Substitutions in an antibody Fv modelled against a Bacillaceae glutaredoxin family protein

The target is a glutaredoxin family protein from Bacillaceae, possibly one domain of it. The site comprises several loops, one bearing a Cys-x-x-Cys motif, and the adjoining helices. All structures and binding outcomes described here are computed rather than measured.

Target: MKKTLTLYGHDGCSFCVKAKGWLKENSIHYTMKDTTDEKNHQEFRQYNSPGVPLLVIKEQETQKEETIIGFTPERYTKALK

Starting Fv: VH: QVQLVQSGAEVKKPGSSVKVSCKASGGSISNFAVSWVRQAPGQGLEWMGWIIPKYNMANYAQKFQGRVIITADESSNTAYMELNSLKSEDTAVYYCAKNPPPEEIDGFMIYPTILDIWGQGTMVTVSS VL: DIVLTQTPLSLPVSLGDQASISCRSSQSLLTSLGITPVHWYLQKPGQSPKLLIYKVSNRDSGVPDRFSGSGSGTDFTLKISRVEAEDLGVYFCSQQASVNSLTFGAGTKLELK

Folding the sequences together gives this model.
């Protein structure tokens, strides 16, 4: 099953930086959407997230989405590995 | 310490726009967020939205989406709220208020809406 | 959407009385994450609102200790142990549900009998 990952956040958020680093270190492909950009921020708002980072995991065939609020190594490992 | 001083009262006609300014002193608006709240005569408080000037990120209450634009100018240390297509029910006192910086909790950054310092208010009257 | 129900809407008192104001809300996602996004403001006649209590029970700087906040879940209370004349005005509770959602209660007018 093919999945696409989108990470909403910005570089002023330490957990966003850690999430990016973890994804890179684990060779996981993702699209970064910086929430300081107005278009990305409008997309981010539709998820009604309490904050950043927000990881959106979209299954391509079904279009189902799963969201992971916040970053910890444990959360991302459970969701992606 | 931080003080917020707003522009003066305005009288507007239906269909026009108003832009209210909120100048900060005693601190840089780059260090906090600014919310806008209105209060119709004899009524309660209604949050309109906010901006984080450092990241140029604005959020709006659903009721005002499409009619309100919140901006900031870091060089003048001033935030702005513009409300378009005014109606008589937009007659209110408009307040700016300071939010604290974002908090980091349990793997995420949250943007609290605690309004710890308020401006003096700007009366906007919409009448034909 | 969070609905805040604030009671009573009017609270007539004598100076020196104890006063209690209630704020009831639906539980938010923020509460389930251990965040307590309930705050209290006082608006005195002719003035802007001022922060009184933040995060349920924390007094803002300069707020007298006769003010106390408490509560959890969906039920929150502001108490004034001995009402003074400077305490008269309208009290608002607020709750944040998300980055795009802040709700105020309708207000409680604390006024002399």
């Amino acid at each position: 099953m093919k999945k696409t990952l989108t990470l909403y956040g910005h570089d002023g958020c330490s957990f966003c930086v850690k999430a990016k680093g973890w994804l890179k270190e684990n060779s996981i492909h993702y699209t970064m959407k910086d929430t300081t950009d107005e278009k990305n921020h409008q997309e981010f708002r539709q998820y009604n997230s309490p904050g950043v980072p927000l990881l959106v995991i979209k299954e391509q065939e079904t279009q189902k989405e799963e969201t992971i609020i916040g970053f910890t190594p444990e959360r991302y490992t459970k969701a992606l590995k | 310490q931080v003080q917020l001083v707003q522009s003066g009262a305005e009288v507007k006609k239906p269909g026009s726009s108003v832009k209210v300014s909120c100048k900060a002193s005693g601190g840089s608006i780059s260090n906090f967020a600014v919310s806008w709240v209105r209060q119709a005569p004899g009524q309660g408080l209604e949050w309109m939205g906010w901006i984080i000037p450092k990241y140029n990120m604005a959020n709006y209450a659903q009721k005002f989406q499409g009619r309100v634009i919140i901006t900031a100018d870091e060089s003048s240390n001033t935030a702005y709220m513009e409300l378009n297509s005014l109606k008589s029910e937009d007659t209110a006192v408009y307040y700016c208020a300071k939010n604290p910086p974002p908090e980091e909790i349990d793997g995420f950054m949250i943007y609290p809406t605690i309004l710890d310092i308020w401006g003096q208010g700007t009366m906007v009257t919409v009448s034909s | 959407d969070i609905v805040l129900t604030q009671t009573p809407l009017s609270l007539p008192v004598s100076l020196g009385d104890q006063a209690s104001i209630s704020c009831r809300s639906s539980q938010s996602l923020l509460t389930s994450l251990g965040i307590t996004p309930v705050h209290w403001y006082l608006q005195k006649p002719g003035q802007s609102p001022k922060l009184l209590i933040y995060k349920v029970s924390n007094r803002d700087s300069g707020v007298p200790d006769r003010f106390s906040g408490s509560g959890s879940g969906t039920d929150f209370t502001l108490k004034i142990s001995r009402v003074e004349a400077e305490d008269l005005g309208v009290y608002f509770c607020s709750q944040q549900a998300s980055v795009n959602s802040l709700t105020f209660g309708a207000g409680t007018k604390l006024e002399l009998k």

Numbering is sequential along each chain. The prefixes H: and L: mark the binder's heavy and light chains, and unprefixed residues belong to the target. Each design alters the incumbent, the best design so far, and is compared with it.

H:Y55E replaces a CDR-H2 tyrosine that rests against His10 and Thr36. Predicted binding after the substitution is reduced, and the starting design remains the incumbent. The glutamate cannot be placed with confidence, but a flexible, charged side chain probably substitutes poorly for the ring's flat surface.

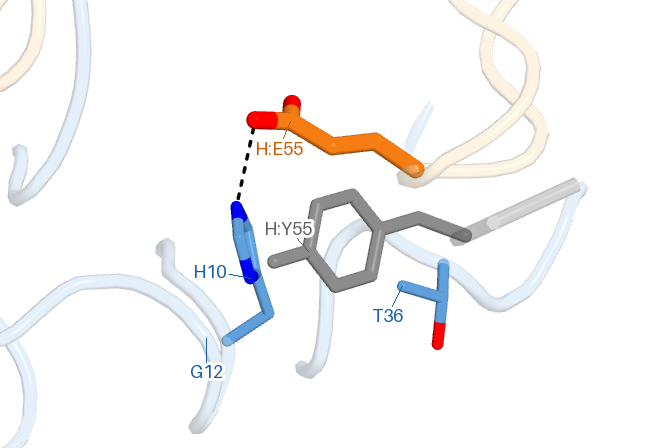
H:Y55E near His10, Gly12 and Thr36, with the old side chain gray, the new one orange and the target's residues blue. In every panel, a dashed line is a polar contact in that particular model; the text goes by what most predictions agree on, which may be fewer bonds.

L:L33T alters a CDR-L1 leucine that only grazes Pro50. This form is predicted to grip the target about as tightly and is not retained. Threonine makes no stable contact, suggesting that the leucine contributes little in this pose.

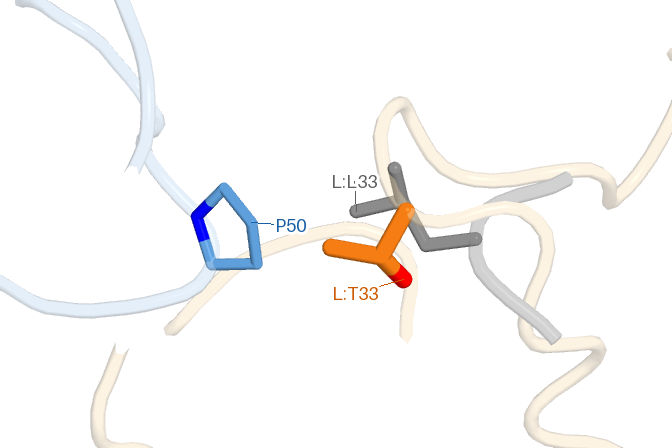
L:L33T beside Pro50.

H:I110L changes a CDR-H3 isoleucine, also in marginal contact with Pro50. The model rates this a better binder, and it becomes the incumbent. Leucine settles against Pro50, perhaps because branching farther from the backbone suits the proline ring. Elsewhere, H:Asn59 and the H:Tyr60 backbone gain hydrogen bonds to Arg45, and H:Glu104 to the Ser14 backbone, while the H:Ala58 backbone releases His41.

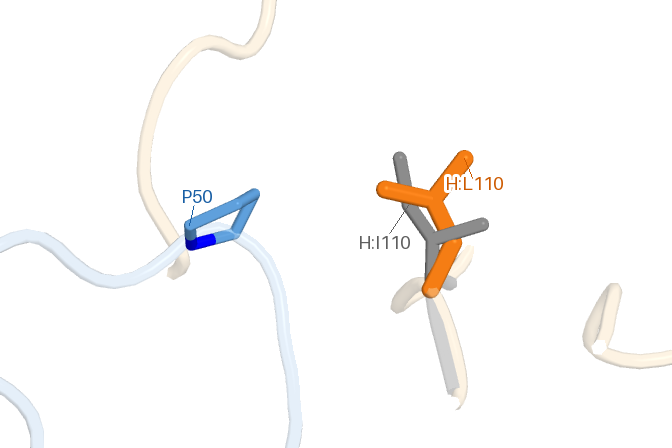
H:I110L beside Pro50.

H:G107N adds a side chain to a CDR-H3 glycine whose backbone hydrogen-bonds to that of Phe71. The computed result is no net effect, and the incumbent stands. Asparagine preserves the bond and lies against Gly70, Phe71 and Thr72, while L:Leu33 meets Pro50. There appears to be room for a neutral side chain but little reward.

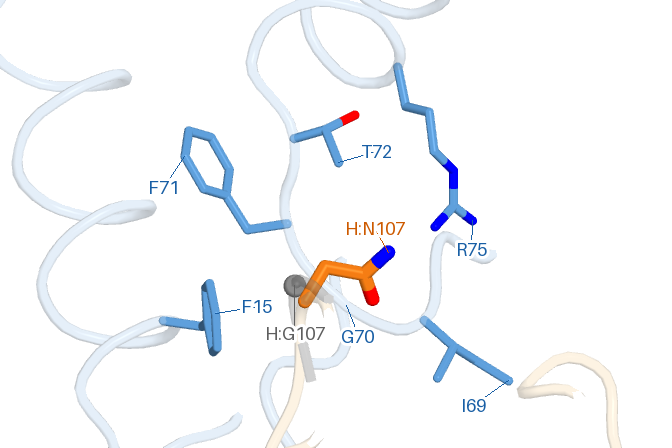
H:G107N with Phe15, Ile69, Gly70, Phe71, Thr72 and Arg75.

H:D106N neutralizes a CDR-H3 aspartate that forms a salt bridge with Arg75 in the starting design but only brushes Thr72 and Arg75 in the incumbent. The design outperforms the incumbent in prediction and replaces it. The asparagine's backbone hydrogen-bonds to Arg75. An amide may be easier to accommodate than a carboxylate lacking a firm partner.

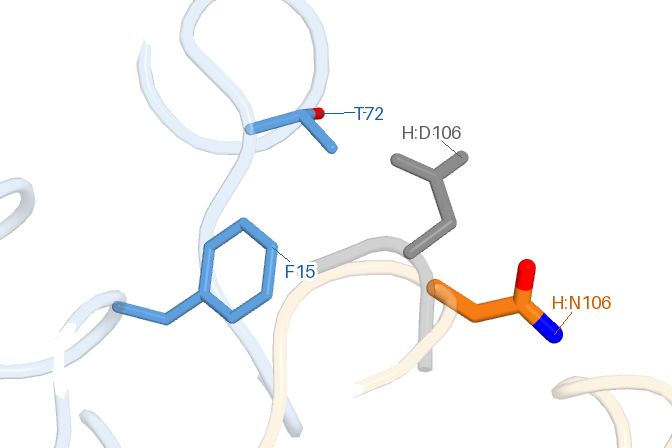
H:D106N near Phe15 and Thr72.

H:M109L replaces a CDR-H3 methionine that lies against His10 and Cys13 and pairs its backbone with that of Val52. Predicted affinity falls as a result, so methionine stays. Leucine keeps the backbone bond and contacts Cys13 and Val52, but not His10. H:Leu110 leaves Pro50, and H:Met57 shifts from Thr36 to His41. Methionine's longer, unbranched chain probably fits this surface better.

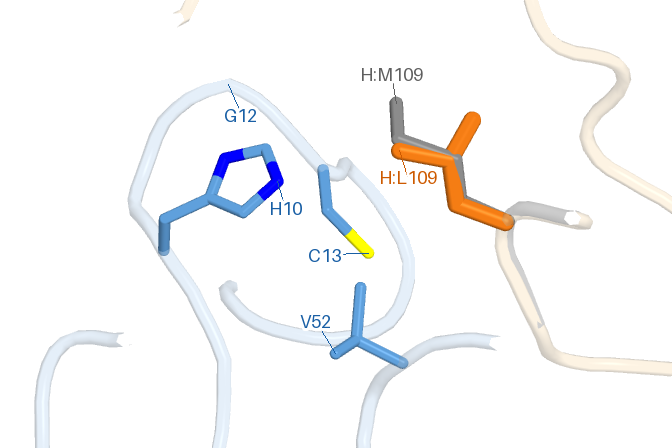
H:M109L with His10, Gly12, Cys13 and Val52.

L:S32E introduces a charge at a CDR-L1 serine with no stable target contact. Modelled binding improves, making this the new incumbent. Glutamate also lacks a stable contact, so the benefit may be indirect. The H:Ala58 backbone and H:Tyr111 now hydrogen-bond to His41, H:Phe108 meets Gly70, and H:Tyr111 leaves Val52.

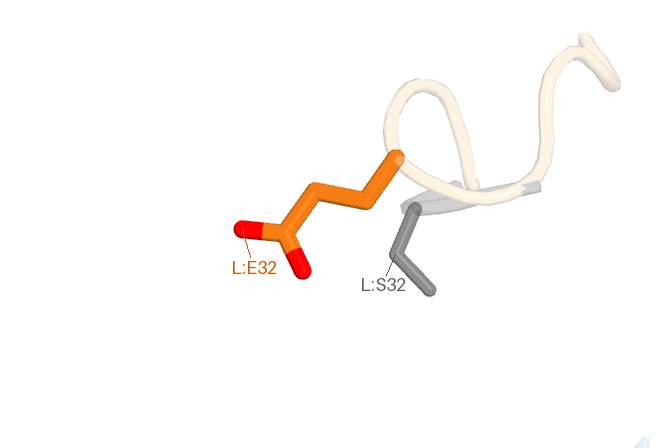
L:S32E, with no target residue close enough to be drawn.

L:L33N alters the CDR-L1 leucine that now rests on Ile69. This form is expected to grip far less tightly and is discarded. Asparagine makes no stable contact, L:Leu30 loses Pro50, and H:Asn59 replaces H:Tyr111 in bonding to His41. Threonine was tolerated before the leucine engaged Ile69, so the penalty may reflect that newer nonpolar contact, asparagine's greater polarity, or both.

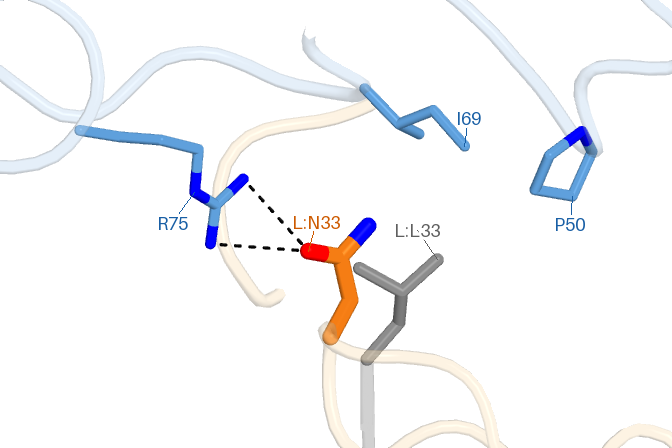
L:L33N with Pro50, Ile69 and Arg75.

L:V38L enlarges a CDR-L1 valine that has no stable contact with the target. The model rates the design a much worse binder, and valine is kept. Leucine does not engage the target either, yet H:Ala58 and H:Tyr111 lose their bonds to His41, and L:Leu30 leaves Pro50. The extra bulk may displace the binding loops.

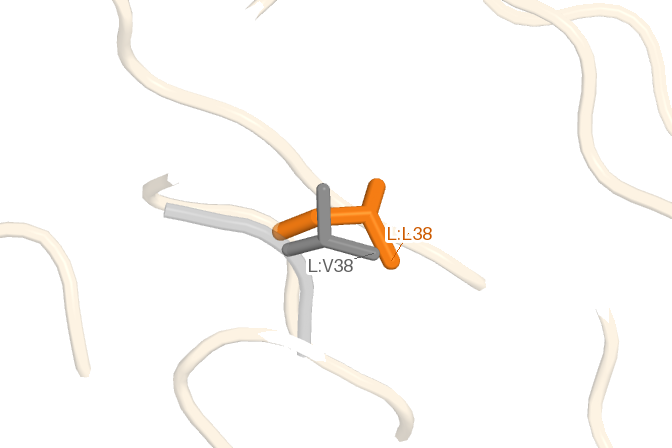
L:V38L, with no target residue within drawing range.

L:P37L replaces the adjacent proline, likewise without a stable target contact. Impaired binding is predicted to follow, leaving the incumbent in place. Leucine skims Pro50, but the same His41 bonds and the L:Leu30 contact disappear. New contacts from H:Asn59 to His41 and from H:Phe108 and H:Tyr111 to Val52 do not compensate. Proline's rigidity plausibly helps shape CDR-L1.

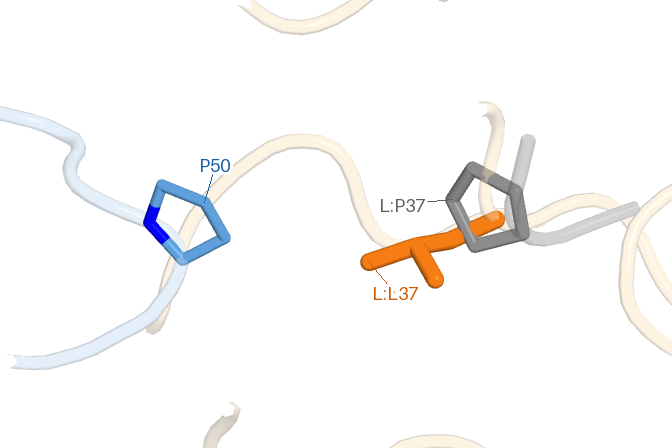
L:P37L beside Pro50.

H:G107D places an acid at the glycine paired with the Phe71 backbone. The design underperforms the incumbent by a wide computed margin and is dropped. Aspartate keeps that pairing, contacts Gly70, Phe71 and Thr72, and forms a salt bridge with Arg75. However, H:Asn106 loses Arg75, H:Phe108 loses Gly70, and H:Tyr111 loses its His41 bond. Since the similarly sized asparagine was tolerated in an earlier incumbent, charge is the likelier cause, perhaps by diverting Arg75.

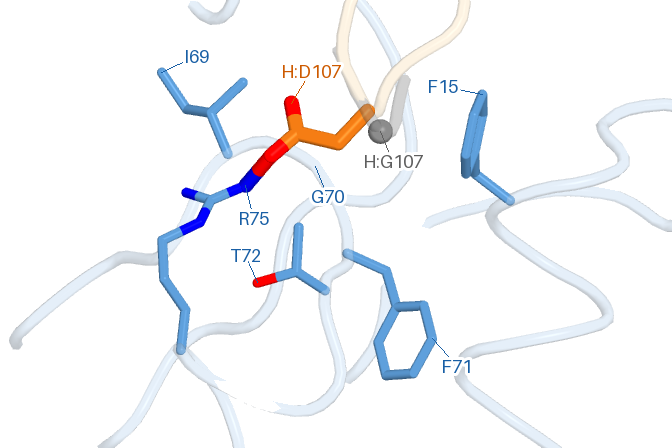
H:G107D with Phe15, Ile69, Gly70, Phe71, Thr72 and Arg75.

H:A58V enlarges a CDR-H2 alanine that bonds to His41 through its backbone. Predicted affinity is neither gained nor lost, and alanine stays. Valine makes the same bond, which presumably depends little on the side chain.

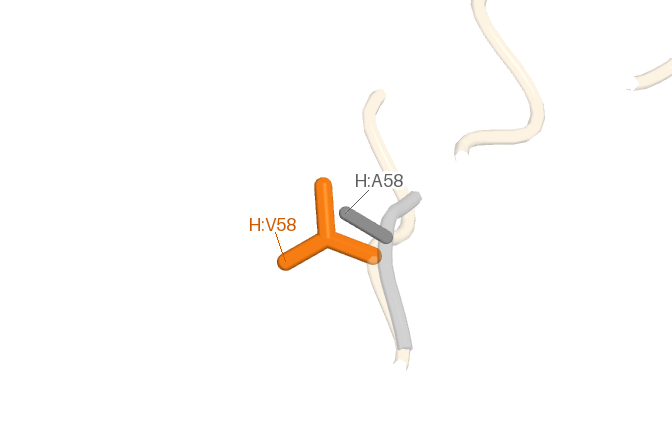
H:A58V, with no target residue close enough to be drawn.

L:A97G trims a CDR-L3 alanine in faint contact with Pro50. Modelled binding is essentially unchanged, and the substitution is not adopted. Glycine grazes Asn48 instead, and H:Asn59 loses its bond to Arg45. Neither the methyl group nor that bond appears decisive.

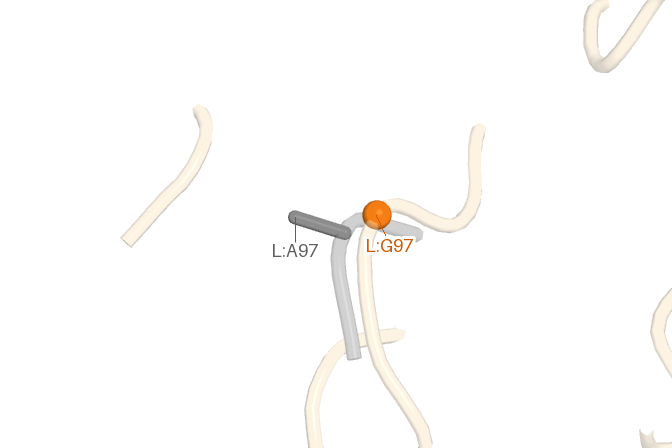
L:A97G, with no target residue within drawing range.

L:L30K puts a charge in place of the CDR-L1 leucine seated on Pro50. This form is predicted to hold the target much less tightly, so leucine remains. Lysine finds no stable contact, H:Phe108 leaves Gly70, and H:Ala58 and H:Tyr111 lose their His41 bonds. The nonpolar proline ring probably needs a nonpolar partner here.

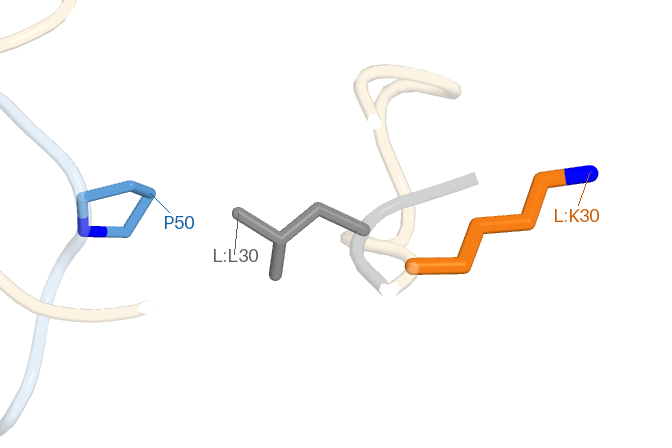
L:L30K beside Pro50.

H:Y111N shortens a CDR-H3 tyrosine that hydrogen-bonds to His41, covers Phe44, Pro50 and Gly51, and pairs with the Pro50 backbone. The model rates this a worse binder, and it is set aside. Asparagine retains the Pro50 contacts and bonds to the Ser49 and Pro50 backbones, but misses His41, Phe44 and Gly51. H:Tyr60 also releases Arg45. Local hydrogen bonds apparently cannot replace the ring's reach and surface.

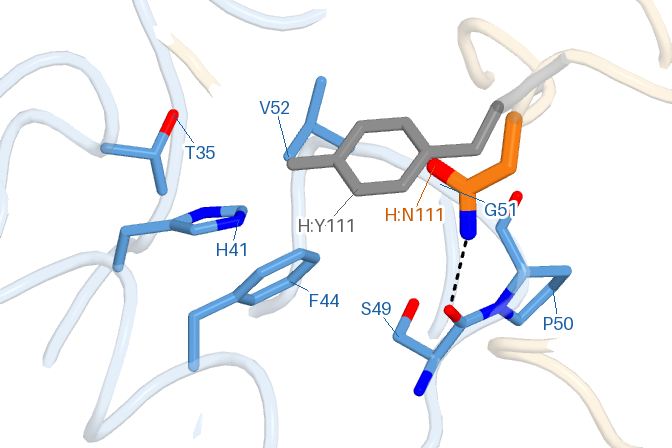
H:Y111N with Thr35, His41, Phe44, Ser49, Pro50, Gly51 and Val52.

L:S98T adds a methyl group to a CDR-L3 serine lying against Asn48. No net effect on binding is predicted, and serine is retained. Threonine touches Asn48 only lightly, which suggests that close contact there matters little.

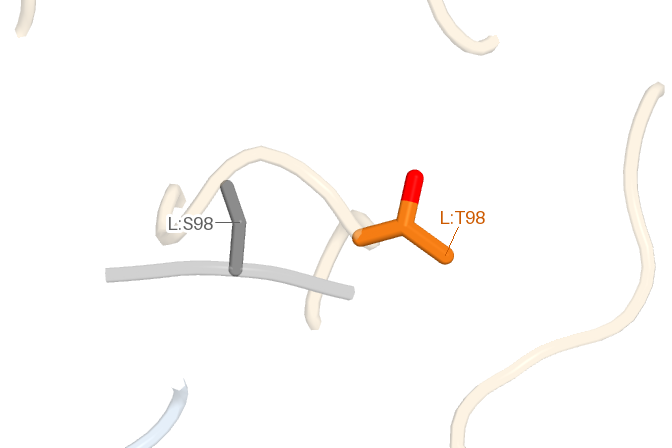
L:S98T, with the old binder laid onto the new pose and no target residue close enough to be drawn.

H:I105D replaces a CDR-H3 isoleucine that just reaches Phe15. The design falls far below the incumbent in prediction and is not carried forward. Aspartate touches Phe15 just as lightly, so the contacts do not explain the loss. A charge beside H:Glu104 and the target's aromatic ring may be unfavorable.

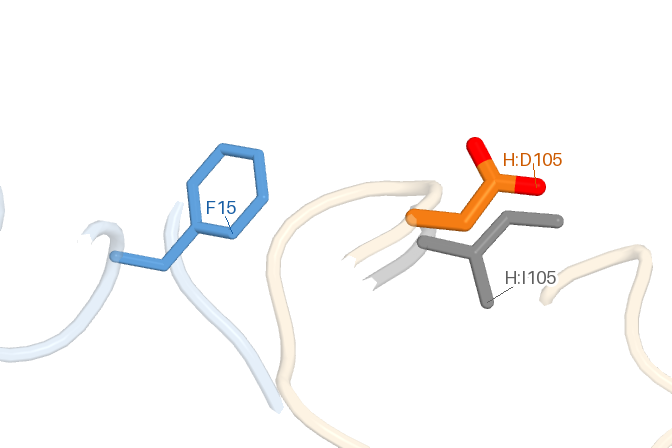
H:I105D beside Phe15.

H:Y55F removes the hydroxyl from the tyrosine that now lies on His10 and Gly12 and hydrogen-bonds to the Gly12 backbone. Expected affinity stays level, and the incumbent stands. Phenylalanine loses the bond but keeps the packing. Together with the glutamate result, this suggests that the ring matters more than the hydroxyl.

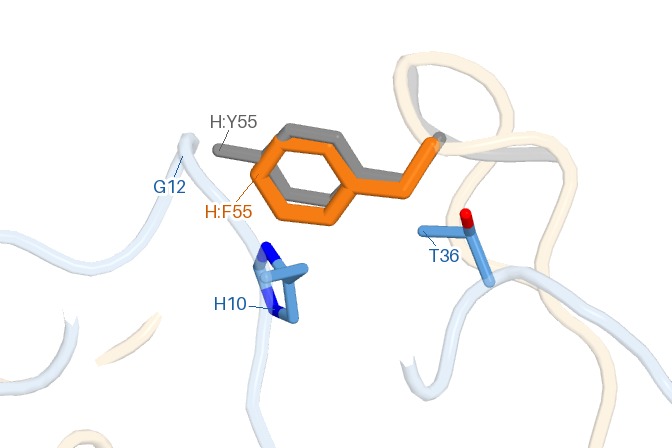
H:Y55F with His10, Gly12 and Thr36.

The best design overall is H:I110L + H:D106N + L:S32E. It is predicted to bind far better than the starting Fv, with moderate confidence in the modelled interface.

Final Fv: VH: QVQLVQSGAEVKKPGSSVKVSCKASGGSISNFAVSWVRQAPGQGLEWMGWIIPKYNMANYAQKFQGRVIITADESSNTAYMELNSLKSEDTAVYYCAKNPPPEEINGFMLYPTILDIWGQGTMVTVSS VL: DIVLTQTPLSLPVSLGDQASISCRSSQSLLTELGITPVHWYLQKPGQSPKLLIYKVSNRDSGVPDRFSGSGSGTDFTLKISRVEAEDLGVYFCSQQASVNSLTFGAGTKLELK

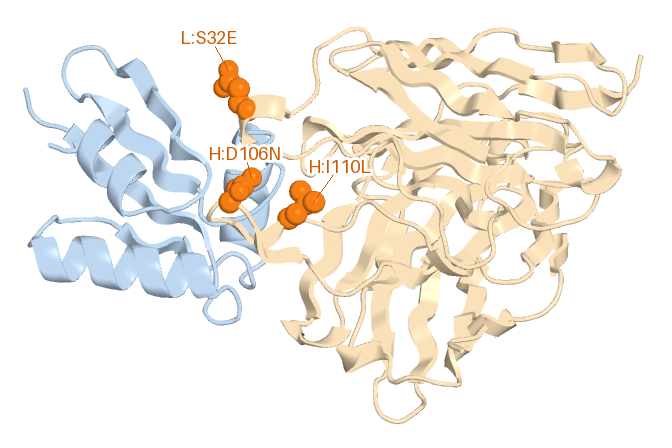
The final complex, with the target pale blue, the binder pale orange and side chains that differ from the start as orange spheres.

The predictions favor a binder whose CDR-H3 pairs its backbone with Phe71, Val52 and Pro50, through H:Gly107, H:Met109 and H:Tyr111, and that surrounds Pro50 with the largely nonpolar side chains of H:Phe108, H:Leu110, H:Tyr111 and L:Leu30. They favor an aromatic ring at H:55 over His10 and Gly12, methionine at H:109 against His10 and Cys13, tyrosine at H:111 reaching His41 and Phe44, and leucine at L:33 against Ile69. Near Arg75, neutral asparagine is preferred to aspartate at H:106, and glutamate at L:32 helps without stable target contact. Polar contacts to Ser14 and Arg45 complete the modelled site, while H:58, L:97 and L:98 tolerate the small changes tried.

The predictions disfavor aspartate at H:105 or H:107, even when the latter forms a salt bridge, and charged or small polar replacements for well-seated rings and leucines. They also disfavor leucine at L:37 or L:38, where proline and valine appear to support the interface indirectly.